Scientist: The target is a Death-on-curing family protein from Succinatimonas hippei, possibly just one domain of it. Its largely helical site mixes greasy side chains with charged ones. How does a nanobody cover the first kind without stranding the second?

The target sequence is: MKKYDTQTIVFLHDEIIKHYGGLGGIKNYNLLEACLSSGFAGFGDIELYKTTLEKIAKIAFSIIKNHPFNDGNKRTGIATMEFLLNLNNTELIISNDELYDITMDISTGKADEQKLSLILKQHTKHFL

The starting nanobody is: EVQLVESGGGLVQAGGSLRLSCVASGIGEDIYVLAWYRQPPGNERDWVATIIGEPEYLADSVKGRFTVSRDNAKNTLYLQMNSLEPEDTATYYCWDMFGRIWGQGTLVTVSS

Co-folded model of the target and the binder:
Amino acid sequence: MKKYDTQTIVFLHDEIIKHYGGLGGIKNYNLLEACLSSGFAGFGDIELYKTTLEKIAKIAFSIIKNHPFNDGNKRTGIATMEFLLNLNNTELIISNDELYDITMDISTGKADEQKLSLILKQHTKHFL
Amino acid sequence: EVQLVESGGGLVQAGGSLRLSCVASGIGEDIYVLAWYRQPPGNERDWVATIIGEPEYLADSVKGRFTVSRDNAKNTLYLQMNSLEPEDTATYYCWDMFGRIWGQGTLVTVSS
Repeated sequence: MKKYDTQTIVFLHDEIIKHYGGLGGIKNYNLLEACLSSGFAGFGDIELYKTTLEKIAKIAFSIIKNHPFNDGNKRTGIATMEFLLNLNNTELIISNDELYDITMDISTGKADEQKLSLILKQHTKHFL
Repeated sequence: EVQLVESGGGLVQAGGSLRLSCVASGIGEDIYVLAWYRQPPGNERDWVATIIGEPEYLADSVKGRFTVSRDNAKNTLYLQMNSLEPEDTATYYCWDMFGRIWGQGTLVTVSS
């Protein structure tokens, strides 16, 4: 998985707030870093999220659920997901309606990171 | 509605340079998230570069040769391509992350 700085995600959130409105700023920076690290969670030598798609899904899910920002957590979670997919040679091909539905299902507890990972497998195209 | 228009493509000799532009219209803002992709003839589209705020992210194949920048006053994303190689021959596309929209593309041909 290609490396990126936490500050890039902060800049992405700033763009989202400027474009869509809402209260800017980070609610909890350590929580944001925990969300971005969540895809690499494991026990001993066992990784909980083995594929790049699974890792990206966990990261996006964590941002949406844990609210590291004051506002725009759903949009930032989805935008982070698309950015990380693109950095890892993967294009997201999904309708806006389907993207909205999974985002709301995550936010309301109807879907977890495993469901998001399955949707990514169905709606992504790997490029070299 | 957002529209993206790429320009600056053309024929260039190996070792040469080109600067591509992507002008975004309909955004109405100084801030946007855009990326560059390219599609070599007969091949799949590849990611080239993304800029979000200040840091730029470049594909390994273009690091040290390409840079990405933006001019918020003009709603324009730039791709500066130096030390061009025949393998850089492709149609270059701009992608808007928020609108999830592609531009029409601009062709770059690098001759040996």

Colleague: We can compare variants, remembering that every structure and binding outcome here is computed, not measured. Numbering runs sequentially along each chain, without an antibody scheme, and every swap is in the binder.

Scientist: If we swap in Y57I in CDR2 and R100W in CDR3, does the binder hold on any differently?

Colleague: Yes, its predicted hold is far worse, with no reliable placement on the target. Originally, Y57 lies against target Y4, T8, F83 and L87 and hydrogen-bonds to T8. R100 makes a salt bridge with target E82 and hydrogen bonds to N96 and the backbone of L92 and I94. Isoleucine lacks the ring and hydroxyl, and tryptophan the charge, so either could be responsible.

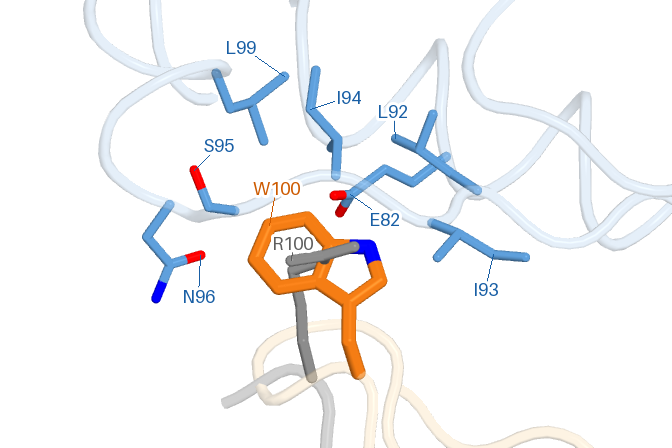
R100W is shown near target E82, L92, I94 and N96, with the old side chain gray, the new one orange and target residues blue. The close-ups each come from a single predicted structure, whose polar contacts are dashed; the text counts only contacts that most of the models share.

Scientist: Is the variant with I31T in CDR1 and I52H in CDR2 a weaker or stronger partner?

Colleague: Weaker, the prediction says. I52 nestles among target F11, L12 and F83, whereas histidine keeps only F11, and the binder shifts. A polar ring probably suits that greasy patch poorly. Position 31 loses just a glancing touch on target E15.

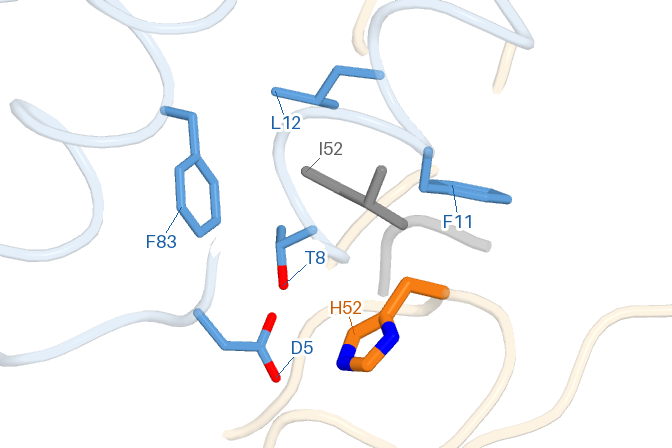
I52H is shown beside target F11, L12 and F83.

Scientist: Should I prioritize I52N with G53K, both in CDR2?

Colleague: No, predicted binding falls. Asparagine gives up isoleucine's three hydrophobic partners for a hydrogen bond and contact with target T8. Lysine reaches target F11, where glycine had no steady contact, but that apparently cannot compensate.

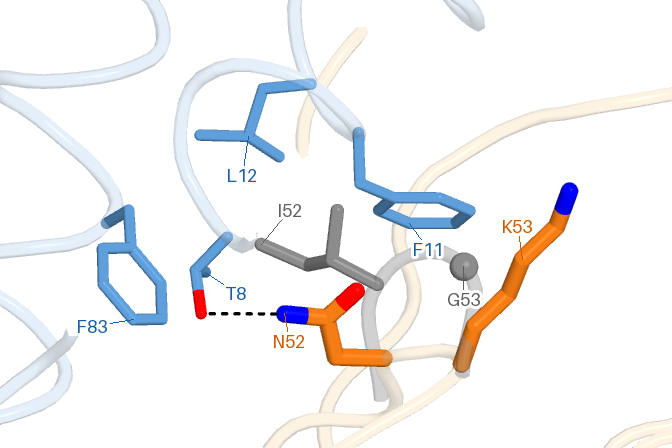
I52N and G53K are shown with target T8, F11, L12 and F83.

Scientist: Do E54D in CDR2 and F98Y in CDR3 change the grip?

Colleague: Yes, it is predicted to loosen. F98 spans target L12, E15, I16 and H19, while tyrosine retains only I16, perhaps because its hydroxyl is hard to accommodate. Position 54 goes from no steady contact to grazing target F11.

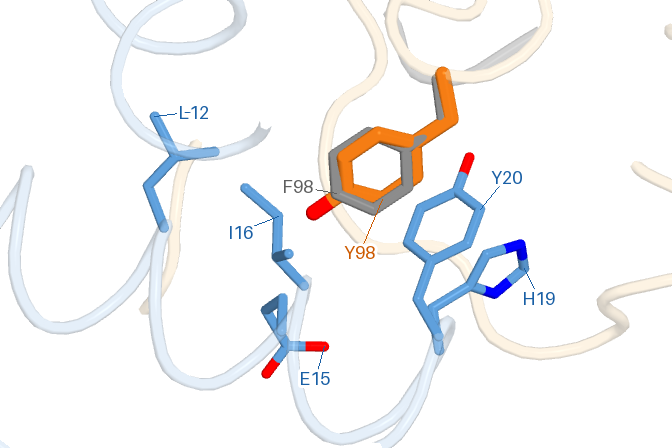
F98Y is shown against target L12, E15, I16 and H19.

Scientist: Is M97L with F98L, both in CDR3, weaker or stronger?

Colleague: Stronger, by prediction, and it replaces the start as the best design so far. L97 keeps methionine's contacts with target A79, E82 and F83. L98 keeps I16, drops the ring's other contacts and gains a backbone hydrogen bond to target Y20. Binder V33 and R100 also reach target L12 and L99, respectively. The leucines may let the loop settle better, though neither can be credited alone.

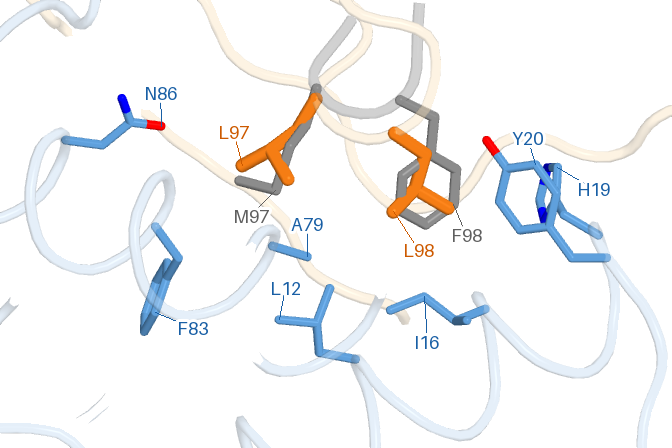
F98L and M97L are shown among target I16, Y20, A79 and F83.

Scientist: Building on that, should I prioritize P55A with Y57H in CDR2?

Colleague: No, expected binding drops. Histidine keeps target F83 and L87 but loses Y4 and T8, including the hydrogen bond, plausibly because it is shorter than tyrosine. Alanine trades proline's contact with target F11 for a faint brush with T8.

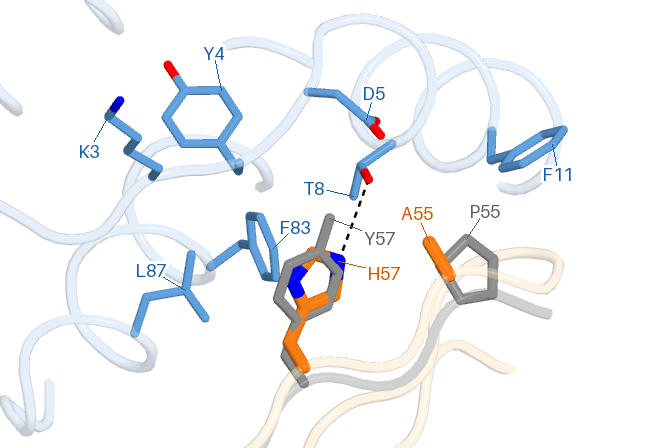
Y57H and P55A are shown near target Y4, T8, F11, F83 and L87.

Scientist: With L98F and G99N in CDR3, does it hold differently?

Colleague: Yes, the modelled hold weakens. The restored ring meets target H19 and Y20, but the I16 contact and backbone bond to Y20 disappear. Asparagine loses glycine's light touch on Y20 and may also restrict the loop's shape.

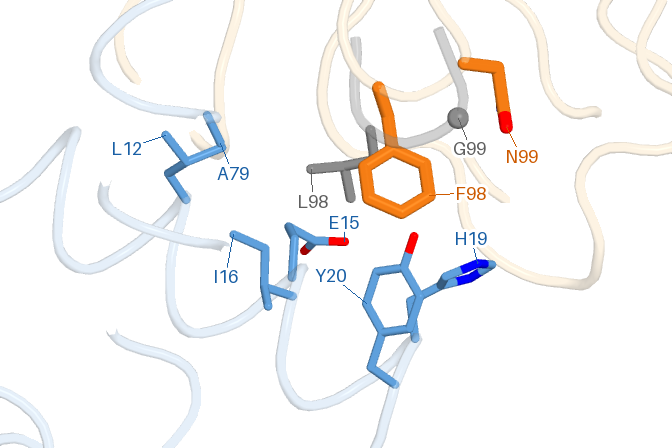
L98F and G99N are shown beside target I16, H19 and Y20.

Scientist: What kind of partner does I31E with I52V make, weaker or stronger?

Colleague: A weaker one, as computed. Valine touches the same target residues as isoleucine in this design: T8, F11, L12 and F83. Position 31 moves from skimming target H19 to meeting E15 and K18, and binder Y32 loses E15. Looser filling by valine or repulsion between the glutamates could matter, but the contacts don't settle it.

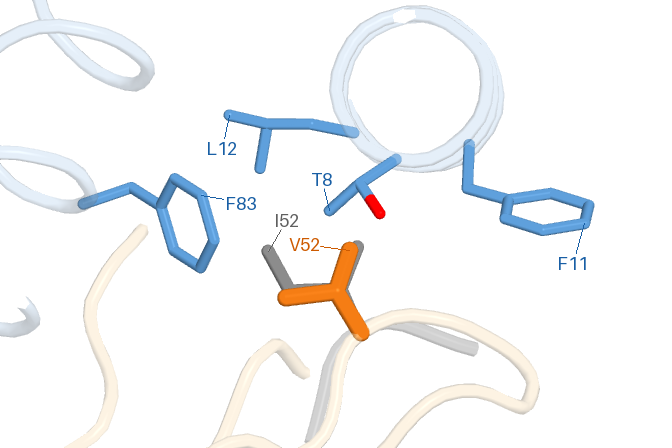
I52V is shown with target T8, F11, L12 and F83.

Scientist: Should L98Q with R100Y be a priority?

Colleague: No, predicted binding falls sharply, and the binder finds no dependable position. Glutamine puts a polar group where leucine met target I16, and tyrosine cannot reproduce arginine's salt bridge to target E82. Both variants lacking R100 fare very badly, which suggests it is an anchor, though each has a second swap.

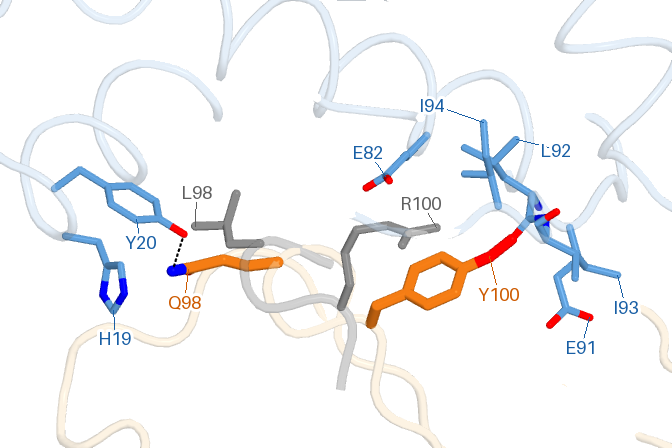
R100Y and L98Q are shown near target Y20, E82, L92 and I94.

Scientist: Do V33I in CDR1 and Y57F alter the hold?

Colleague: Yes, the prediction is a poorer hold. Isoleucine keeps valine's contacts with target L12 and E15, although neighbouring binder Y32 loses E15. Phenylalanine keeps target T8, F83 and L87 but loses Y4 and the hydrogen bond to T8. I infer that tyrosine's hydroxyl contributes along with its ring.

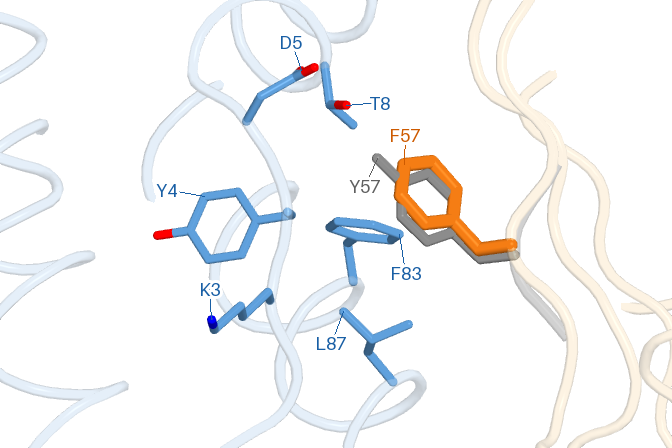
Y57F is shown among target Y4, T8, F83 and L87.

Scientist: Is Y32K in CDR1 with L58Y in CDR2 weaker or stronger?

Colleague: Apparently neither in the prediction, so we keep the double-leucine design. Y32 rests on target E15, which lysine hardly reaches despite its opposite charge. Position 58 keeps its backbone hydrogen bond to target K2. Nearby CDR2 residues gain contacts with target D5, T8 and F11, while binder L98 loses its bond to Y20, so gains and losses may cancel.

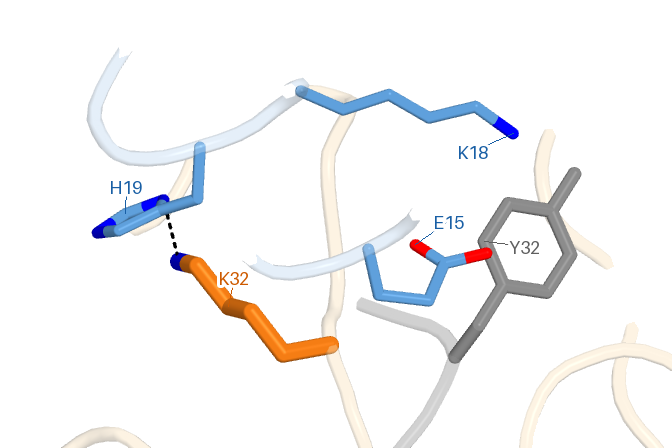
Y32K is shown beside target E15, K18 and H19.

Scientist: Should I prioritize V33W with I52M?

Colleague: No, expected binding drops steeply, and no trustworthy arrangement emerges. V33 and I52 both touch target L12, so a bulky tryptophan and a longer methionine might crowd that spot. Without a reliable structure, that remains a guess.

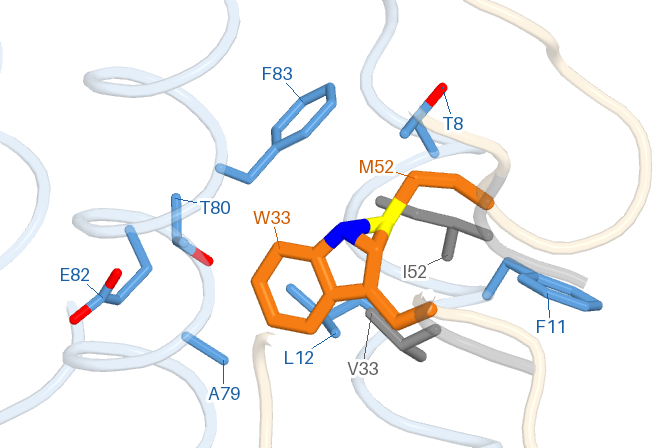
I52M and V33W are shown near target F11, L12 and F83.

Scientist: If we combine P55A and L58Y, does it hold any differently?

Colleague: Yes, it is predicted to hold better, and it becomes the best design so far. Alanine touches target T8 as well as proline's partner F11, and position 58 keeps its backbone bond to K2. Binder E54 gains target F11, and Y57 adds a hydrogen bond to the backbone of target D5. Those two gains also accompany L58Y with Y32K, so Y58 may help seat CDR2. Neither swap brought an improvement with its earlier partner, so context matters.

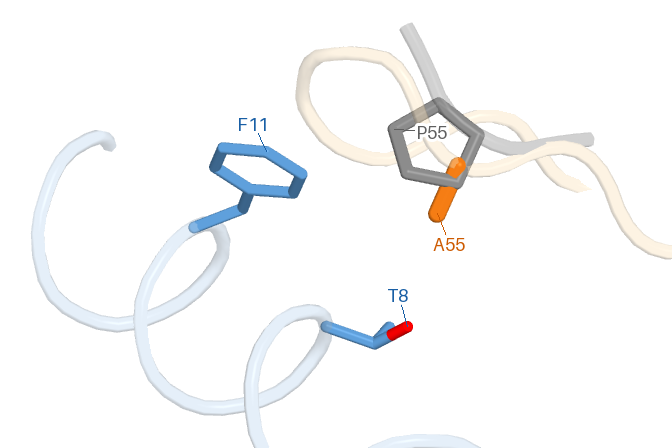
P55A is shown against target T8 and F11.

Scientist: On that background, is I31L with Y57H weaker or stronger?

Colleague: Weaker, in the model. Histidine still meets target T8, F83 and L87, but loses Y4 and the hydrogen bonds to D5 and T8, again suggesting that tyrosine's reach matters. Position 31 merely shifts a marginal contact from target H19 to E15.

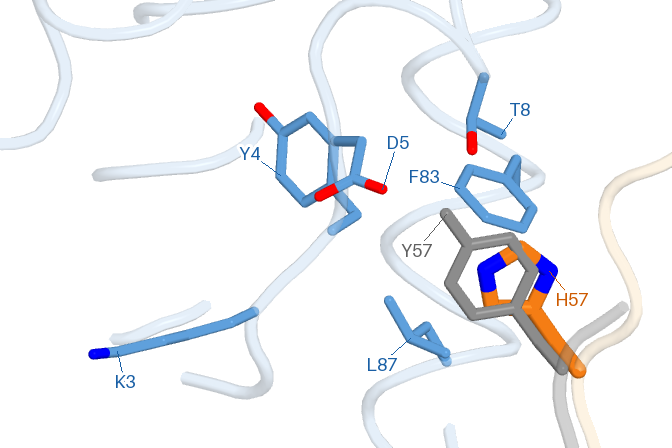
Y57H is shown with target Y4, D5, T8, F83 and L87.

Scientist: Does G53W with L98F deserve priority?

Colleague: No, computed binding declines. Tryptophan leans on target F11, which glycine only grazed. Here L98 touches target I16, H19 and Y20, while phenylalanine turns to L12, E15 and I16 and forfeits the backbone bond to Y20. Binder R45 also loses its salt bridge to target E91. A ring at 98 seems to seat the loop less well.

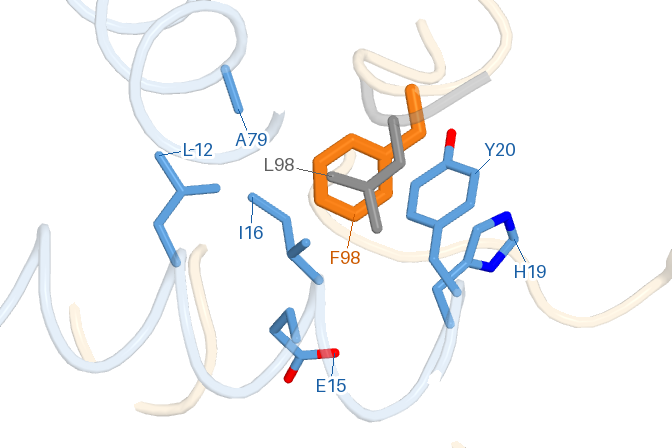
L98F is shown among target L12, E15, I16, H19 and Y20.

Scientist: Do Y57R and Y58Q change the grip?

Colleague: Yes, the predicted grip is much worse. Arginine makes a salt bridge with target D5 and still hydrogen-bonds to T8, but abandons Y4, F83 and L87. Position 58 loses its backbone bond to target K2, and binder R45 its bridge to E91. The new charge pair apparently cannot repay those losses.

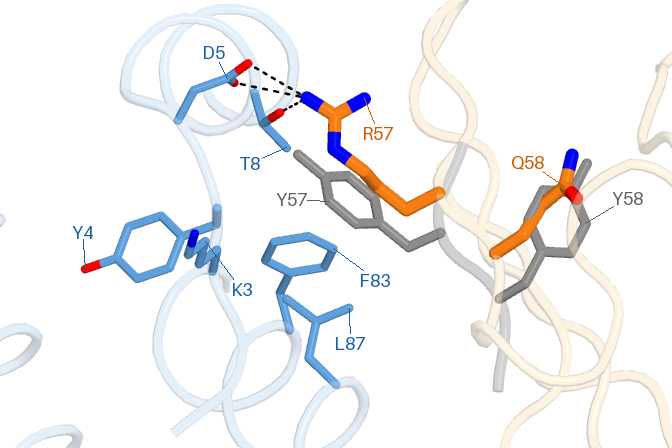
Y57R and Y58Q are shown near target Y4, D5, T8, F83 and L87.

Scientist: Is I52L with G53V weaker or stronger?

Colleague: Neither, as far as the prediction shows, so we don't carry it forward. Leucine keeps target F11 and L12 but loses T8 and F83. Valine meets target F11 and E15, where glycine scarcely reached F11, and may make up the difference.

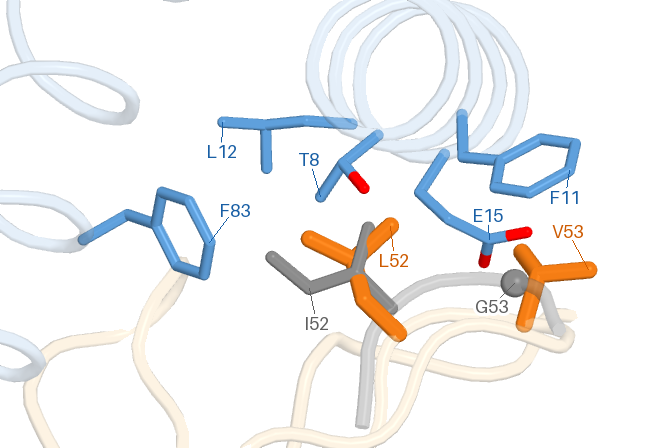
I52L and G53V are shown with target F11, L12, E15 and F83.

Scientist: Should I prioritize A55L with L97Q?

Colleague: No, predicted binding goes down. Glutamine hydrogen-bonds to the backbone of target A79 and still touches E82, but loses leucine's snug contact with A79 and F83. L55 adds target Q7 to T8 and F11, yet neighbouring binder residues lose F11 and the bonds to D5 and K2. Either polarity at 97 or bulk at 55 could be the cost.

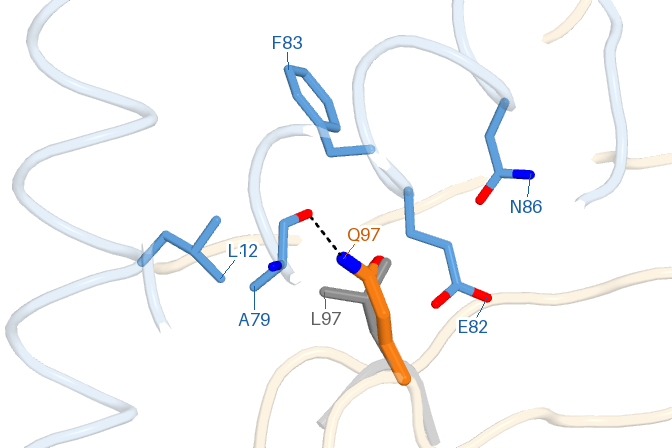
L97Q is shown beside target A79, E82 and F83.

Scientist: Which design is best overall?

Colleague: The one carrying P55A, L58Y, M97L and F98L. It is predicted to bind far better than the start, with a confidently modelled interface.

Its sequence is: EVQLVESGGGLVQAGGSLRLSCVASGIGEDIYVLAWYRQPPGNERDWVATIIGEAEYYADSVKGRFTVSRDNAKNTLYLQMNSLEPEDTATYYCWDLLGRIWGQGTLVTVSS

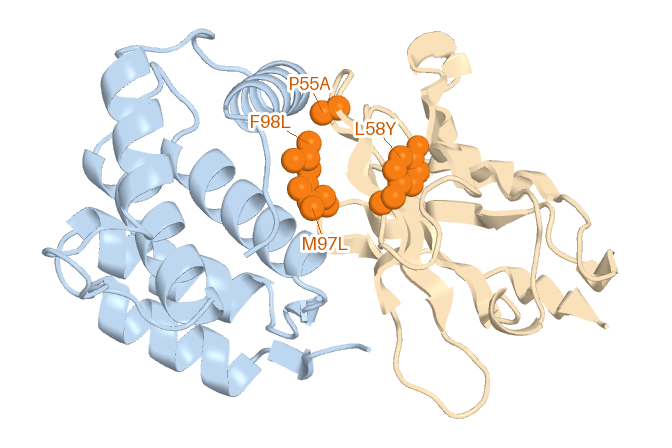
The final complex is shown with the target pale blue, the binder pale orange and side chains that differ from the start as orange spheres.

Scientist: So what does this target want from a binder?

Colleague: The predictions favor close hydrophobic packing bordered by well-placed polar bonds, although paired swaps make each assignment an inference. In CDR2, they favor isoleucine at 52 against target F11, L12 and F83, with leucine tolerated alongside V53. Position 57 wants tyrosine, whose ring covers target F83 and L87 while the residue hydrogen-bonds to T8 and D5. A55 and Y58 help as a pair.

In CDR3, they favor leucine at 97 against target A79 and F83, leucine at 98 against I16 and Y20, and arginine at 100 to engage E82 and the backbone of L92 and I94. The framework adds salt bridges from binder E44, R45 and D60 to target K125, E91 and K2, respectively.

They argue against polar side chains at 52, 97 or 98, rings at 98, great bulk at 33, and replacing Y57 or R100. Above all, they disfavor buying one new polar bond at the price of a well-covered hydrophobic patch.